Side-chain replacements in a minibinder against a clostridial phage tail protein

A protein surface built from β-strands poses a double chemical problem. Exposed backbone groups need hydrogen-bond partners to compensate for the water they lose, while the side chains between them need neighbours of matching shape and polarity. The site considered here, on a phage tail protein from Clostridia, mixes aliphatic and aromatic residues with serines and threonines across several strands and loops. All structures and outcomes below are computed, and none has been tested in the laboratory.

The target sequence, possibly a single domain of the protein, is: MAVYFGTNKVLDNGVAGTSLVLGHADTHSANGTDPITPESIGAAPTQHTHTYAAVPTVQTVTIPVSGWTSYSFGCTQTVSVTGMRGTSLVIVTAHPDSYDPYMAARVRCTVQGWEALTFSSRRIPSEDLMVNVMILG

The 65-residue starting binder is: QSRKQIIAVLRKAALENLKIIEQAAKDGKKVVPLKFMHRGREYVMHLSRMPNGDWEILFDPFDLN

Predicted complex (target, then binder):
Amino acid sequence: MAVYFGTNKVLDNGVAGTSLVLGHADTHSANGTDPITPESIGAAPTQHTHTYAAVPTVQTVTIPVSGWTSYSFGCTQTVSVTGMRGTSLVIVTAHPDSYDPYMAARVRCTVQGWEALTFSSRRIPSEDLMVNVMILG
Amino acid sequence: QSRKQIIAVLRKAALENLKIIEQAAKDGKKVVPLKFMHRGREYVMHLSRMPNGDWEILFDPFDLN
């Protein structure tokens, strides 16, 4: 089990102080033959393709009051969000039932990651919050 | 702080919290908050579970405000 920060392996479980073993991966196999030819595809003189926008996904995500971590600069919590990527285009809004406690704690989405969103706040909210998460692509 | 210094601090913080990380893996957790001290201040890093079972630090703890 390892821990990464970007491309850097900062921890390797059970192998203290071992750098990543680099560079004895010989490229032993040349699997490069792919005989795709123009004749095998069957060209048409005029063709157009319609590109459709990805279908947005909508989820209601709970940010539990018990999940906040206080630290020197505020509070933060990362919650699991299915389908989330660091590069996703996302819209996050407080559910109407959570609007007041969300605003009172000054909650904001501060990080997008793999299957996760991170929220930050000035104080721990008074209750569990619900947010609507729309992933557009 | 230089990138090299940040990585060294995060390595130390992960080592200090290794048992918490191992327990989170056993418990099937997808996200783990870890606190650490640096120069008299408390910081937090969040680890997210990768598909291969390893962990990723989601953000630079010194840039989260």
């Amino acid at each position: 089990m390892a821990v990464y920060f970007g491309t850097n392996k900062v921890l390797d479980n059970g192998v203290a102080g071992t750098s990543l073993v680099l560079g004895h991966a010989d490229t032993h196999s040349a699997n490069g033959t792919d005989p795709i030819t123009p004749e095998s595809i069957g060209a048409a003189p005029t063709q157009h393709t319609h590109t459709y926008a990805a279908v947005p996904t909508v989820q209601t995500v709970t940010i539990p009051v018990s999940g906040w971590t206080s630290y020197s600069f505020g509070c933060t919590q990362t919650v699991s969000v299915t389908g989330m990527r660091g590069t996703s285009l996302v819209i996050v809004t407080a559910h109407p039932d959570s609007y007041d406690p969300y605003m009172a704690a000054r909650v904001r989405c501060t990080v997008q990651g793999w299957e996760a969103l991170t929220f930050s706040s000035r104080r721990i909210p008074s209750e569990d919050l619900m947010v609507n998460v729309m992933i557009l692509g | 702080q230089s990138r090299k210094q940040i990585i060294a601090v995060l390595r130390k913080a992960a080592l200090e919290n290794l048992k918490i990380i191992e327990q989170a893996a056993k418990d099937g957790k997808k996200v783990v908050p870890l606190k650490f001290m640096h120069r008299g201040r408390e910081y937090v890093m969040h680890l997210s579970r990768m598909p291969n079972g390893d962990w990723e630090i989601l953000f630079d703890p010194f840039d989260l405000n």

The binder's first helix lies against the target's N-terminal segment. Its third strand pairs with the target backbone at A2 and Y4, and its second strand does so at S72. Each design is made from the running best, initially the starting binder, and compared with it. Replacement positions always refer to the binder.

The first design changes V to A at position 31, in the first strand, where valine rests against target T78. It ranks far worse and is set aside. No reliable binding arrangement emerges, which suggests that alanine is too small to supply the nonpolar contact needed here.

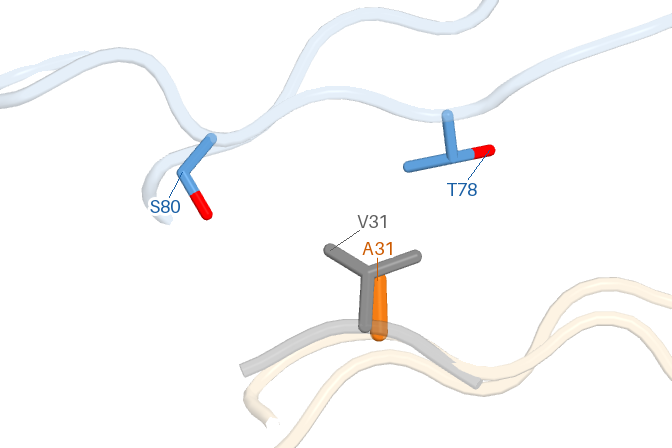
V to A at position 31 beside target T78 and S80, with the old side chain gray, the new one orange and target residues blue. Each close-up shows one of several predicted models, with close polar atoms joined by dashes; the text follows the consensus of the predictions, so the two can differ.

The next design combines R to L at position 41, in the second strand, with L to Q at loop position 64. The arginine lies against target S72 and F73, and the leucine against T76. Predicted affinity falls, so neither is kept. L41 retains the arginine's partners, while Q64 moves to target F73 and hydrogen-bonds to Y71. That bond may not repay the lost nonpolar contact, although either replacement could be responsible.

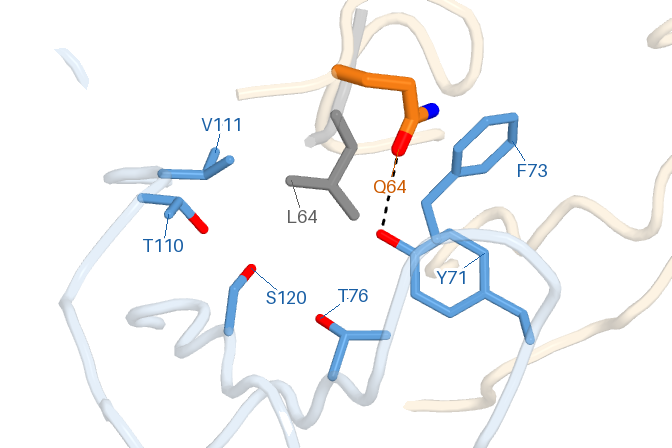
L to Q at position 64, with target Y71, F73 and T76.

A to V at helix position 14 is paired with H to T at position 46 in the second strand. The alanine touches target L11; the histidine spans T76, Q77 and T78, hydrogen-bonding to T78. This design is predicted to bind far better and becomes the running best. V14 reaches target V3 as well as L11, T46 touches only T78, and binder E56 gains a hydrogen bond to the W114 backbone. Valine may fill a hydrophobic gap and threonine generally suits strands, but their contributions cannot be separated.

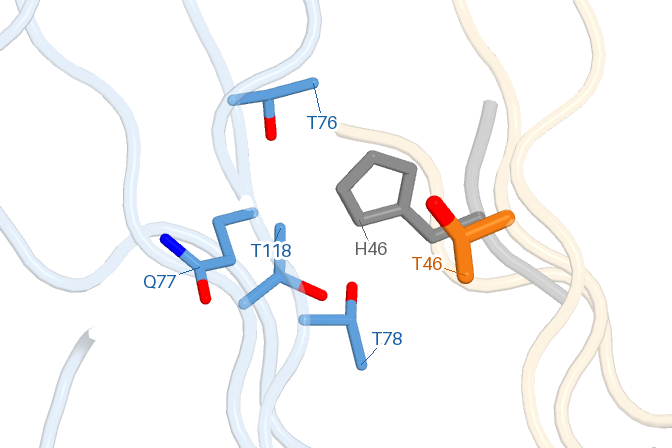
H to T at position 46, with target T76, Q77, T78 and T118.

Another design changes V to F at position 31, where valine still meets target T78. Predicted affinity rises, and the replacement joins the running best. The ring covers target T78, V79, S80 and A116. Together with the alanine result, this suggests that the shallow patch rewards a broad nonpolar side chain.

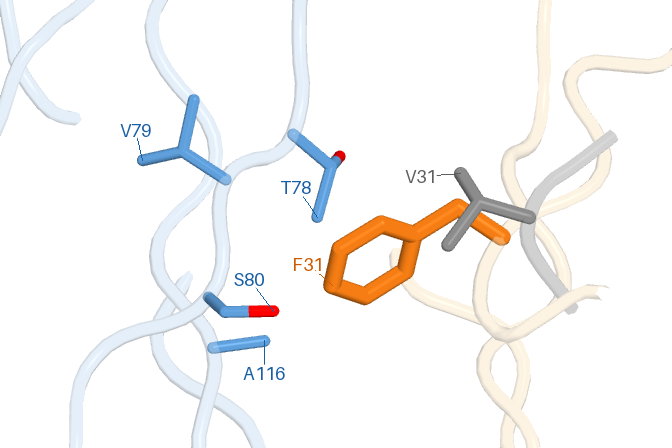
V to F at position 31, with target T78, V79, S80 and A116.

In the third strand, L to K at position 58 replaces a leucine that sits against target V111. The design is a far poorer predicted binder and is discarded. Lysine still touches V111 and extends to G113, but neither offers a countercharge, so partial burial of its amino group is probably costly.

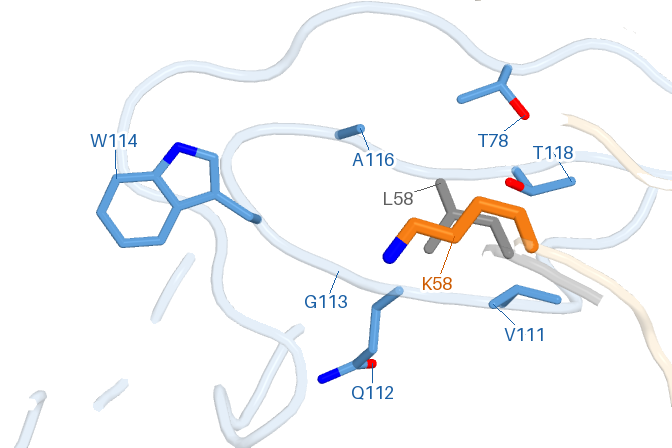
L to K at position 58, with target V111, G113 and neighbouring residues.

D to V at position 54 is then combined with L to Q at position 58, both in the third strand. The aspartate touches target A2 and Y4 and hydrogen-bonds to the A2 backbone, while the leucine meets V111. The pair ranks far worse and is not retained. The complex cannot be modelled with confidence. Valine cannot make the aspartate's bond and glutamine brings polarity to a nonpolar contact, so either may be at fault.

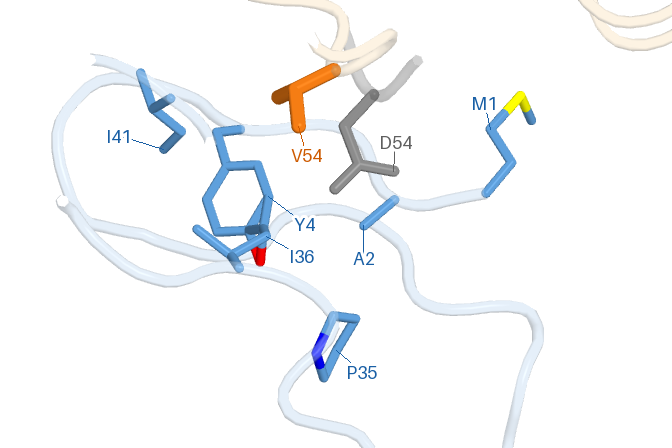
D to V at position 54, overlaid on the earlier design's pose near target M1, A2 and Y4.

L to V at position 58 shortens the side chain facing target V111 while keeping it hydrophobic. Predicted affinity falls sharply, and leucine stays. Valine also touches V111, so the contacts alone do not explain the loss; leucine's length and shape may matter as much as its hydrophobicity.

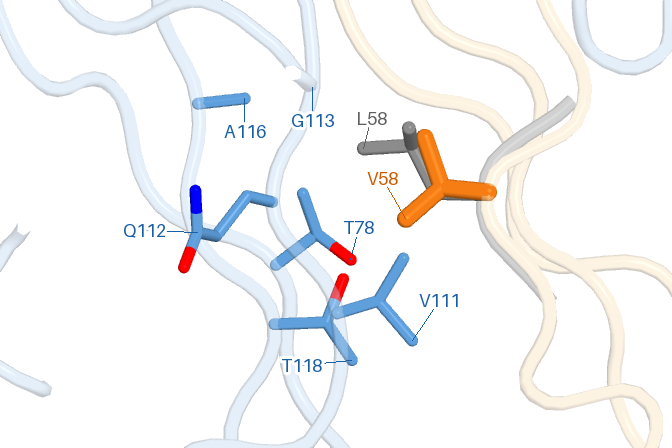
L to V at position 58, with target T78, V111 and T118.

The following design makes T to Y at position 46 and L to F at position 58, whose original residues touch target T78 and V111 respectively. It is predicted to bind worse and is dropped. Y46 spreads over target T76 to T78 and hydrogen-bonds to T69 and the T76 backbone, while F58 reaches T78, V111 to G113 and A116. Both rings, like binder F31, now meet T78, so crowding may outweigh the wider contact.

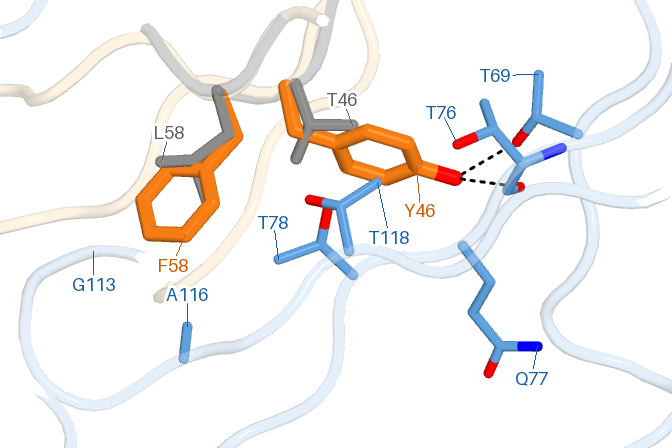
L to F at position 58 and T to Y at position 46, with target T69, T76, T78, G113 and A116.

T to Y at position 46 appears again, now with R to T at position 41. Beforehand, the threonine touches target T78 and the arginine F73. The combination is expected to reduce affinity greatly and is not kept. T41 still meets F73, and Y46 covers target T76 to T78 with a hydrogen bond to the T76 backbone. Both designs containing this tyrosine rank worse, hinting that bulk is unwelcome there, but neither isolates it.

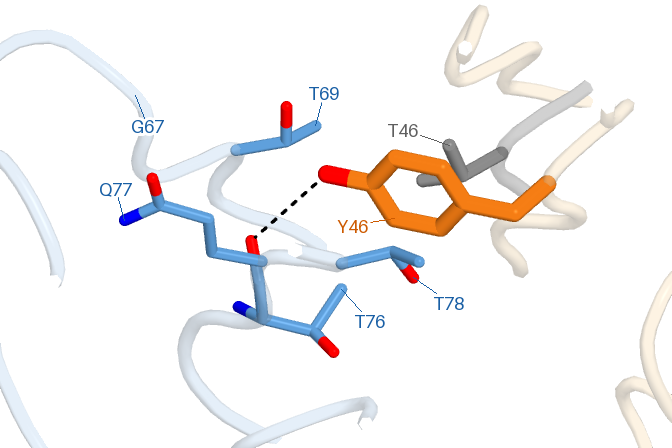
T to Y at position 46, with target T69, T76, Q77 and T78.

K to M at position 35 alters a first-strand lysine that hydrogen-bonds to the backbone of target S70. The design ranks far worse, leaving the running best unchanged. Methionine only grazes S70. Binder E42 also loses its backbone pairing with target S72, and binder Y43 leaves F73, suggesting that the lysine helps hold this edge of the interface in position.

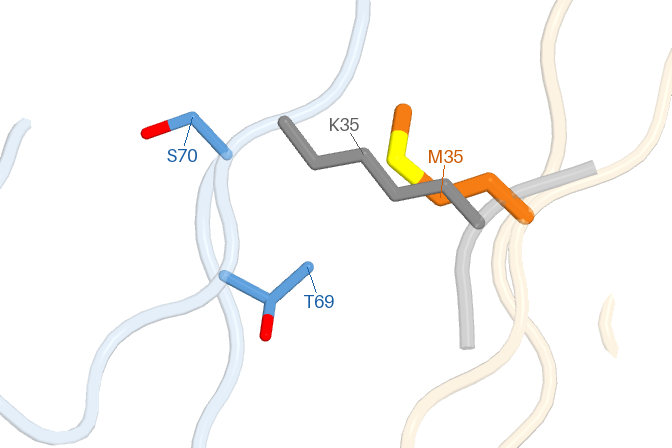
K to M at position 35, with target T69 and S70.

P to N at position 33, in the first strand, accompanies L to S at position 58. The proline makes only marginal contact with target T69, and the leucine rests on V111. Predicted affinity falls steeply, and both are rejected. N33 hydrogen-bonds to T69, and S58 remains beside V111. A small polar serine probably covers that valine poorly, consistent with the other results at 58, although the asparagine may contribute.

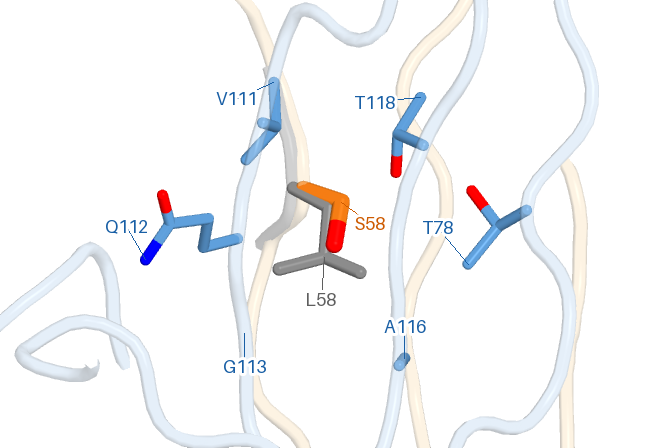
L to S at position 58, with target V111, Q112, G113 and T118.

F to R at position 31 is tried with E to Q at position 42 in the second strand. The phenylalanine covers target T78 to S80 and A116, and the glutamate's backbone hydrogen-bonds with S72. The result is a much poorer predicted binder and is not pursued. Its placement on the target is uncertain. Since glutamine can make the same backbone bonds, a charge on the patch covered by the ring is the likelier, though unproven, cause.

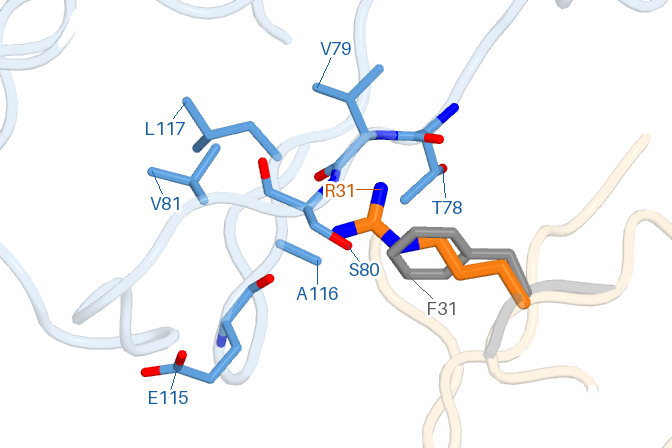
F to R at position 31, overlaid on the earlier design's pose near target T78, V79, S80 and A116.

Within the second strand, E to P at position 42 is joined by V to L at position 44. The glutamate pairs with target S72, and the valine nestles among T69, Y71 and T76. This design ranks far worse and is abandoned. No dependable complex is predicted. Proline lacks the amide hydrogen used in strand pairing, and leucine may overfill the valine's space.

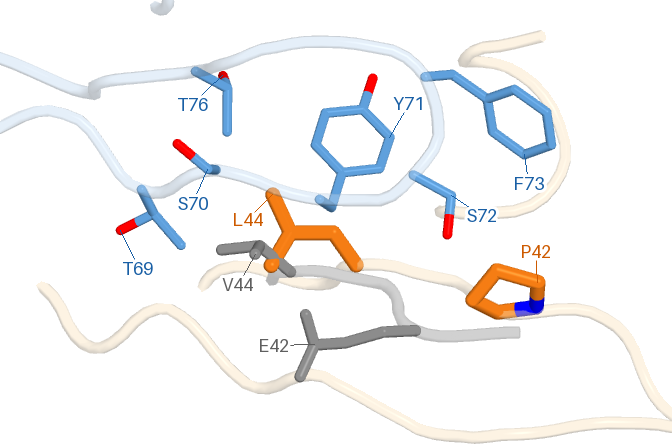
V to L at position 44 and E to P at position 42, with target T69, Y71, S72 and T76.

A further design introduces K to Y at position 35 and L to W at position 47. The lysine bonds to the target's S70 backbone, whereas the second-strand leucine only brushes V3. It is predicted to bind much worse, and the running best stands. Y35 preserves the S70 bond and adds contact with target T69 and Y71, but W47 finds no consistent partner. Tryptophan may disturb the binder's own packing, or tyrosine may substitute poorly despite its bond.

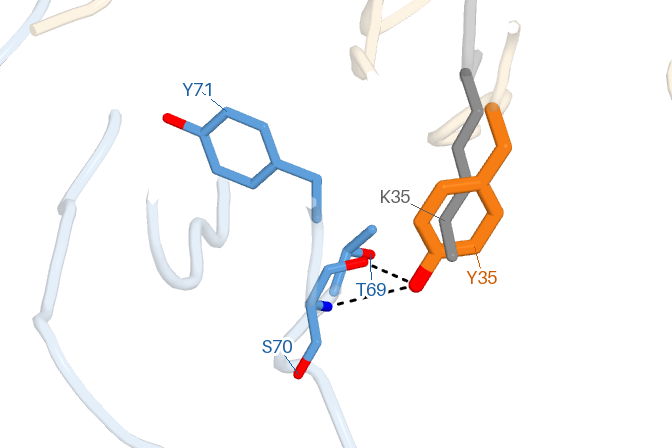
K to Y at position 35, with target T69, S70 and Y71.

V to L at helix position 14 comes with D to P at loop position 63. The valine touches target V3 and L11, and the aspartate hydrogen-bonds to Y71. Predicted affinity falls a long way, so both original residues remain. The binder has no well-supported position on the target. Leucine may be too long for the gap, while proline removes a bonding group and constrains the loop.

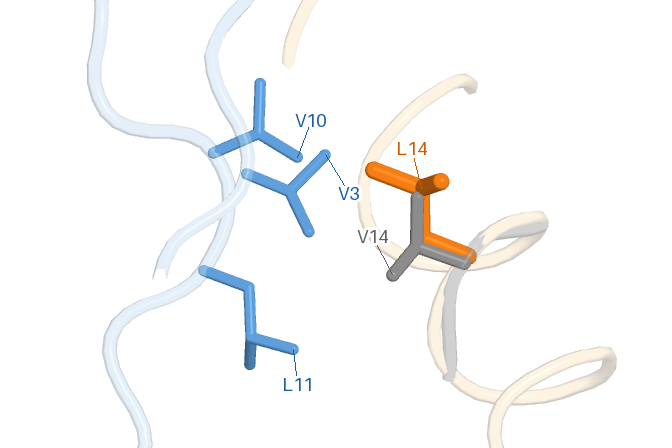
V to L at position 14, overlaid on the earlier design's pose near target V3, V10 and L11.

D to K at position 54 is paired with F to S at loop position 59. The aspartate bonds to the target's A2 backbone and touches Y4; the phenylalanine lies at the fringe of F5 and V111. The design ranks worse and is not adopted. K54 retains only the Y4 contact, and S59 stays peripheral. The missing A2 bond is a plausible cause, though the lost ring may also have supported the binder's fold.

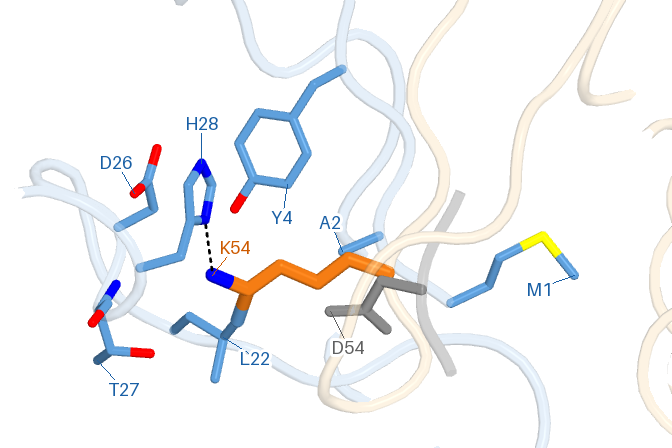
D to K at position 54, with target M1, A2 and Y4.

L to I at helix position 18 is combined with M to Y at position 50 in the second strand. The leucine scarcely reaches target M1 and L11, and the methionine has no persistent target contact. The pair is expected to enhance affinity and forms the new running best. I18 settles against target M1, and Y50 meets H24 and W114, although binder V14 loses L11. Aromatic contact and closer packing at M1 could each account for the gain.

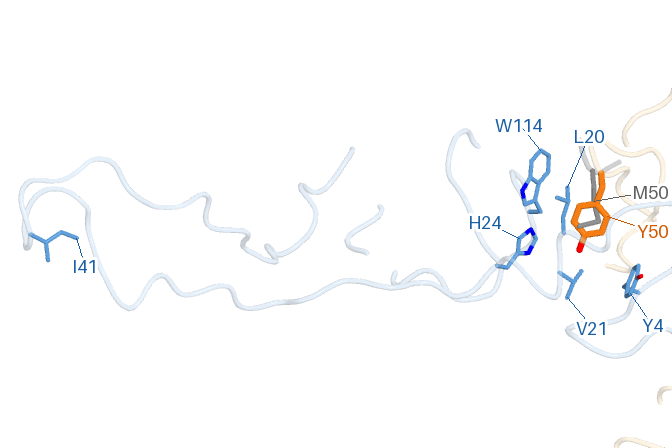
M to Y at position 50, with target Y4, H24 and W114.

E to P at position 42 is then made alone, at the residue whose backbone pairs with target S72. Predicted affinity falls, and glutamate is retained. Proline touches target F73 but loses the S72 bonds, probably because it cannot donate a backbone hydrogen bond. The loss is milder than when leucine at 44 accompanies it, which hints that the leucine adds harm, although the parent designs differ.

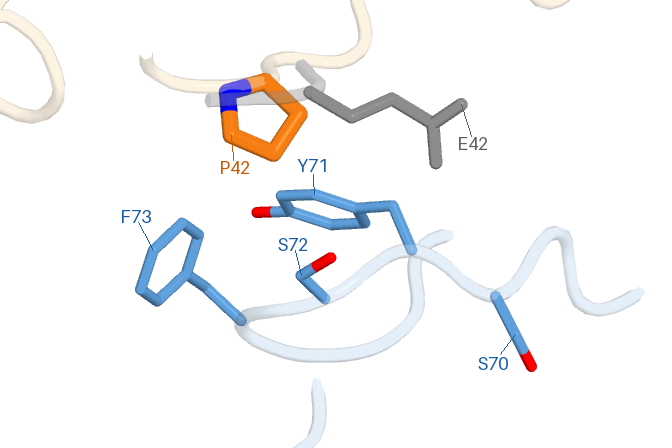
E to P at position 42, with target S70, Y71, S72 and F73.

The best design overall carries V14, I18, F31, T46 and Y50. It ranks far better than the starting binder, and its interface is predicted with confidence. Its sequence is: QSRKQIIAVLRKAVLENIKIIEQAAKDGKKFVPLKFMHRGREYVMTLSRYPNGDWEILFDPFDLN

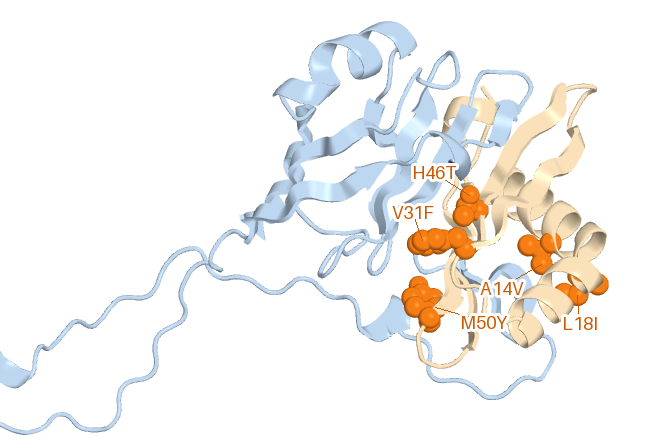
The final complex, with the target pale blue, the binder pale orange and side chains that differ from the start as orange spheres.

The predictions favor a binder that pairs with the target's backbone and surrounds that pairing with well-fitted side chains. Binder W55 and I57, unchanged throughout, pair with target A2 and Y4, while position 42 pairs with S72 and should not be proline. Polar support comes from binder K35 at target S70, D54 at A2 and E56 at W114. The clearest side-chain preferences are a broad nonpolar ring at 31, over target T78 to S80 and A116, leucine at 58 against V111, and lysine over methionine at 35.

Evidence from paired replacements is less certain, but favors branched aliphatic residues at 14 and 18 against target V3 and M1, compact residues at 44 and 46, and tyrosine at 50 beside H24 and W114. The predictions discourage shrinking the side chains at 31 or 58, placing charge there, and crowding further rings around target T78, since wider contact does not by itself raise predicted affinity.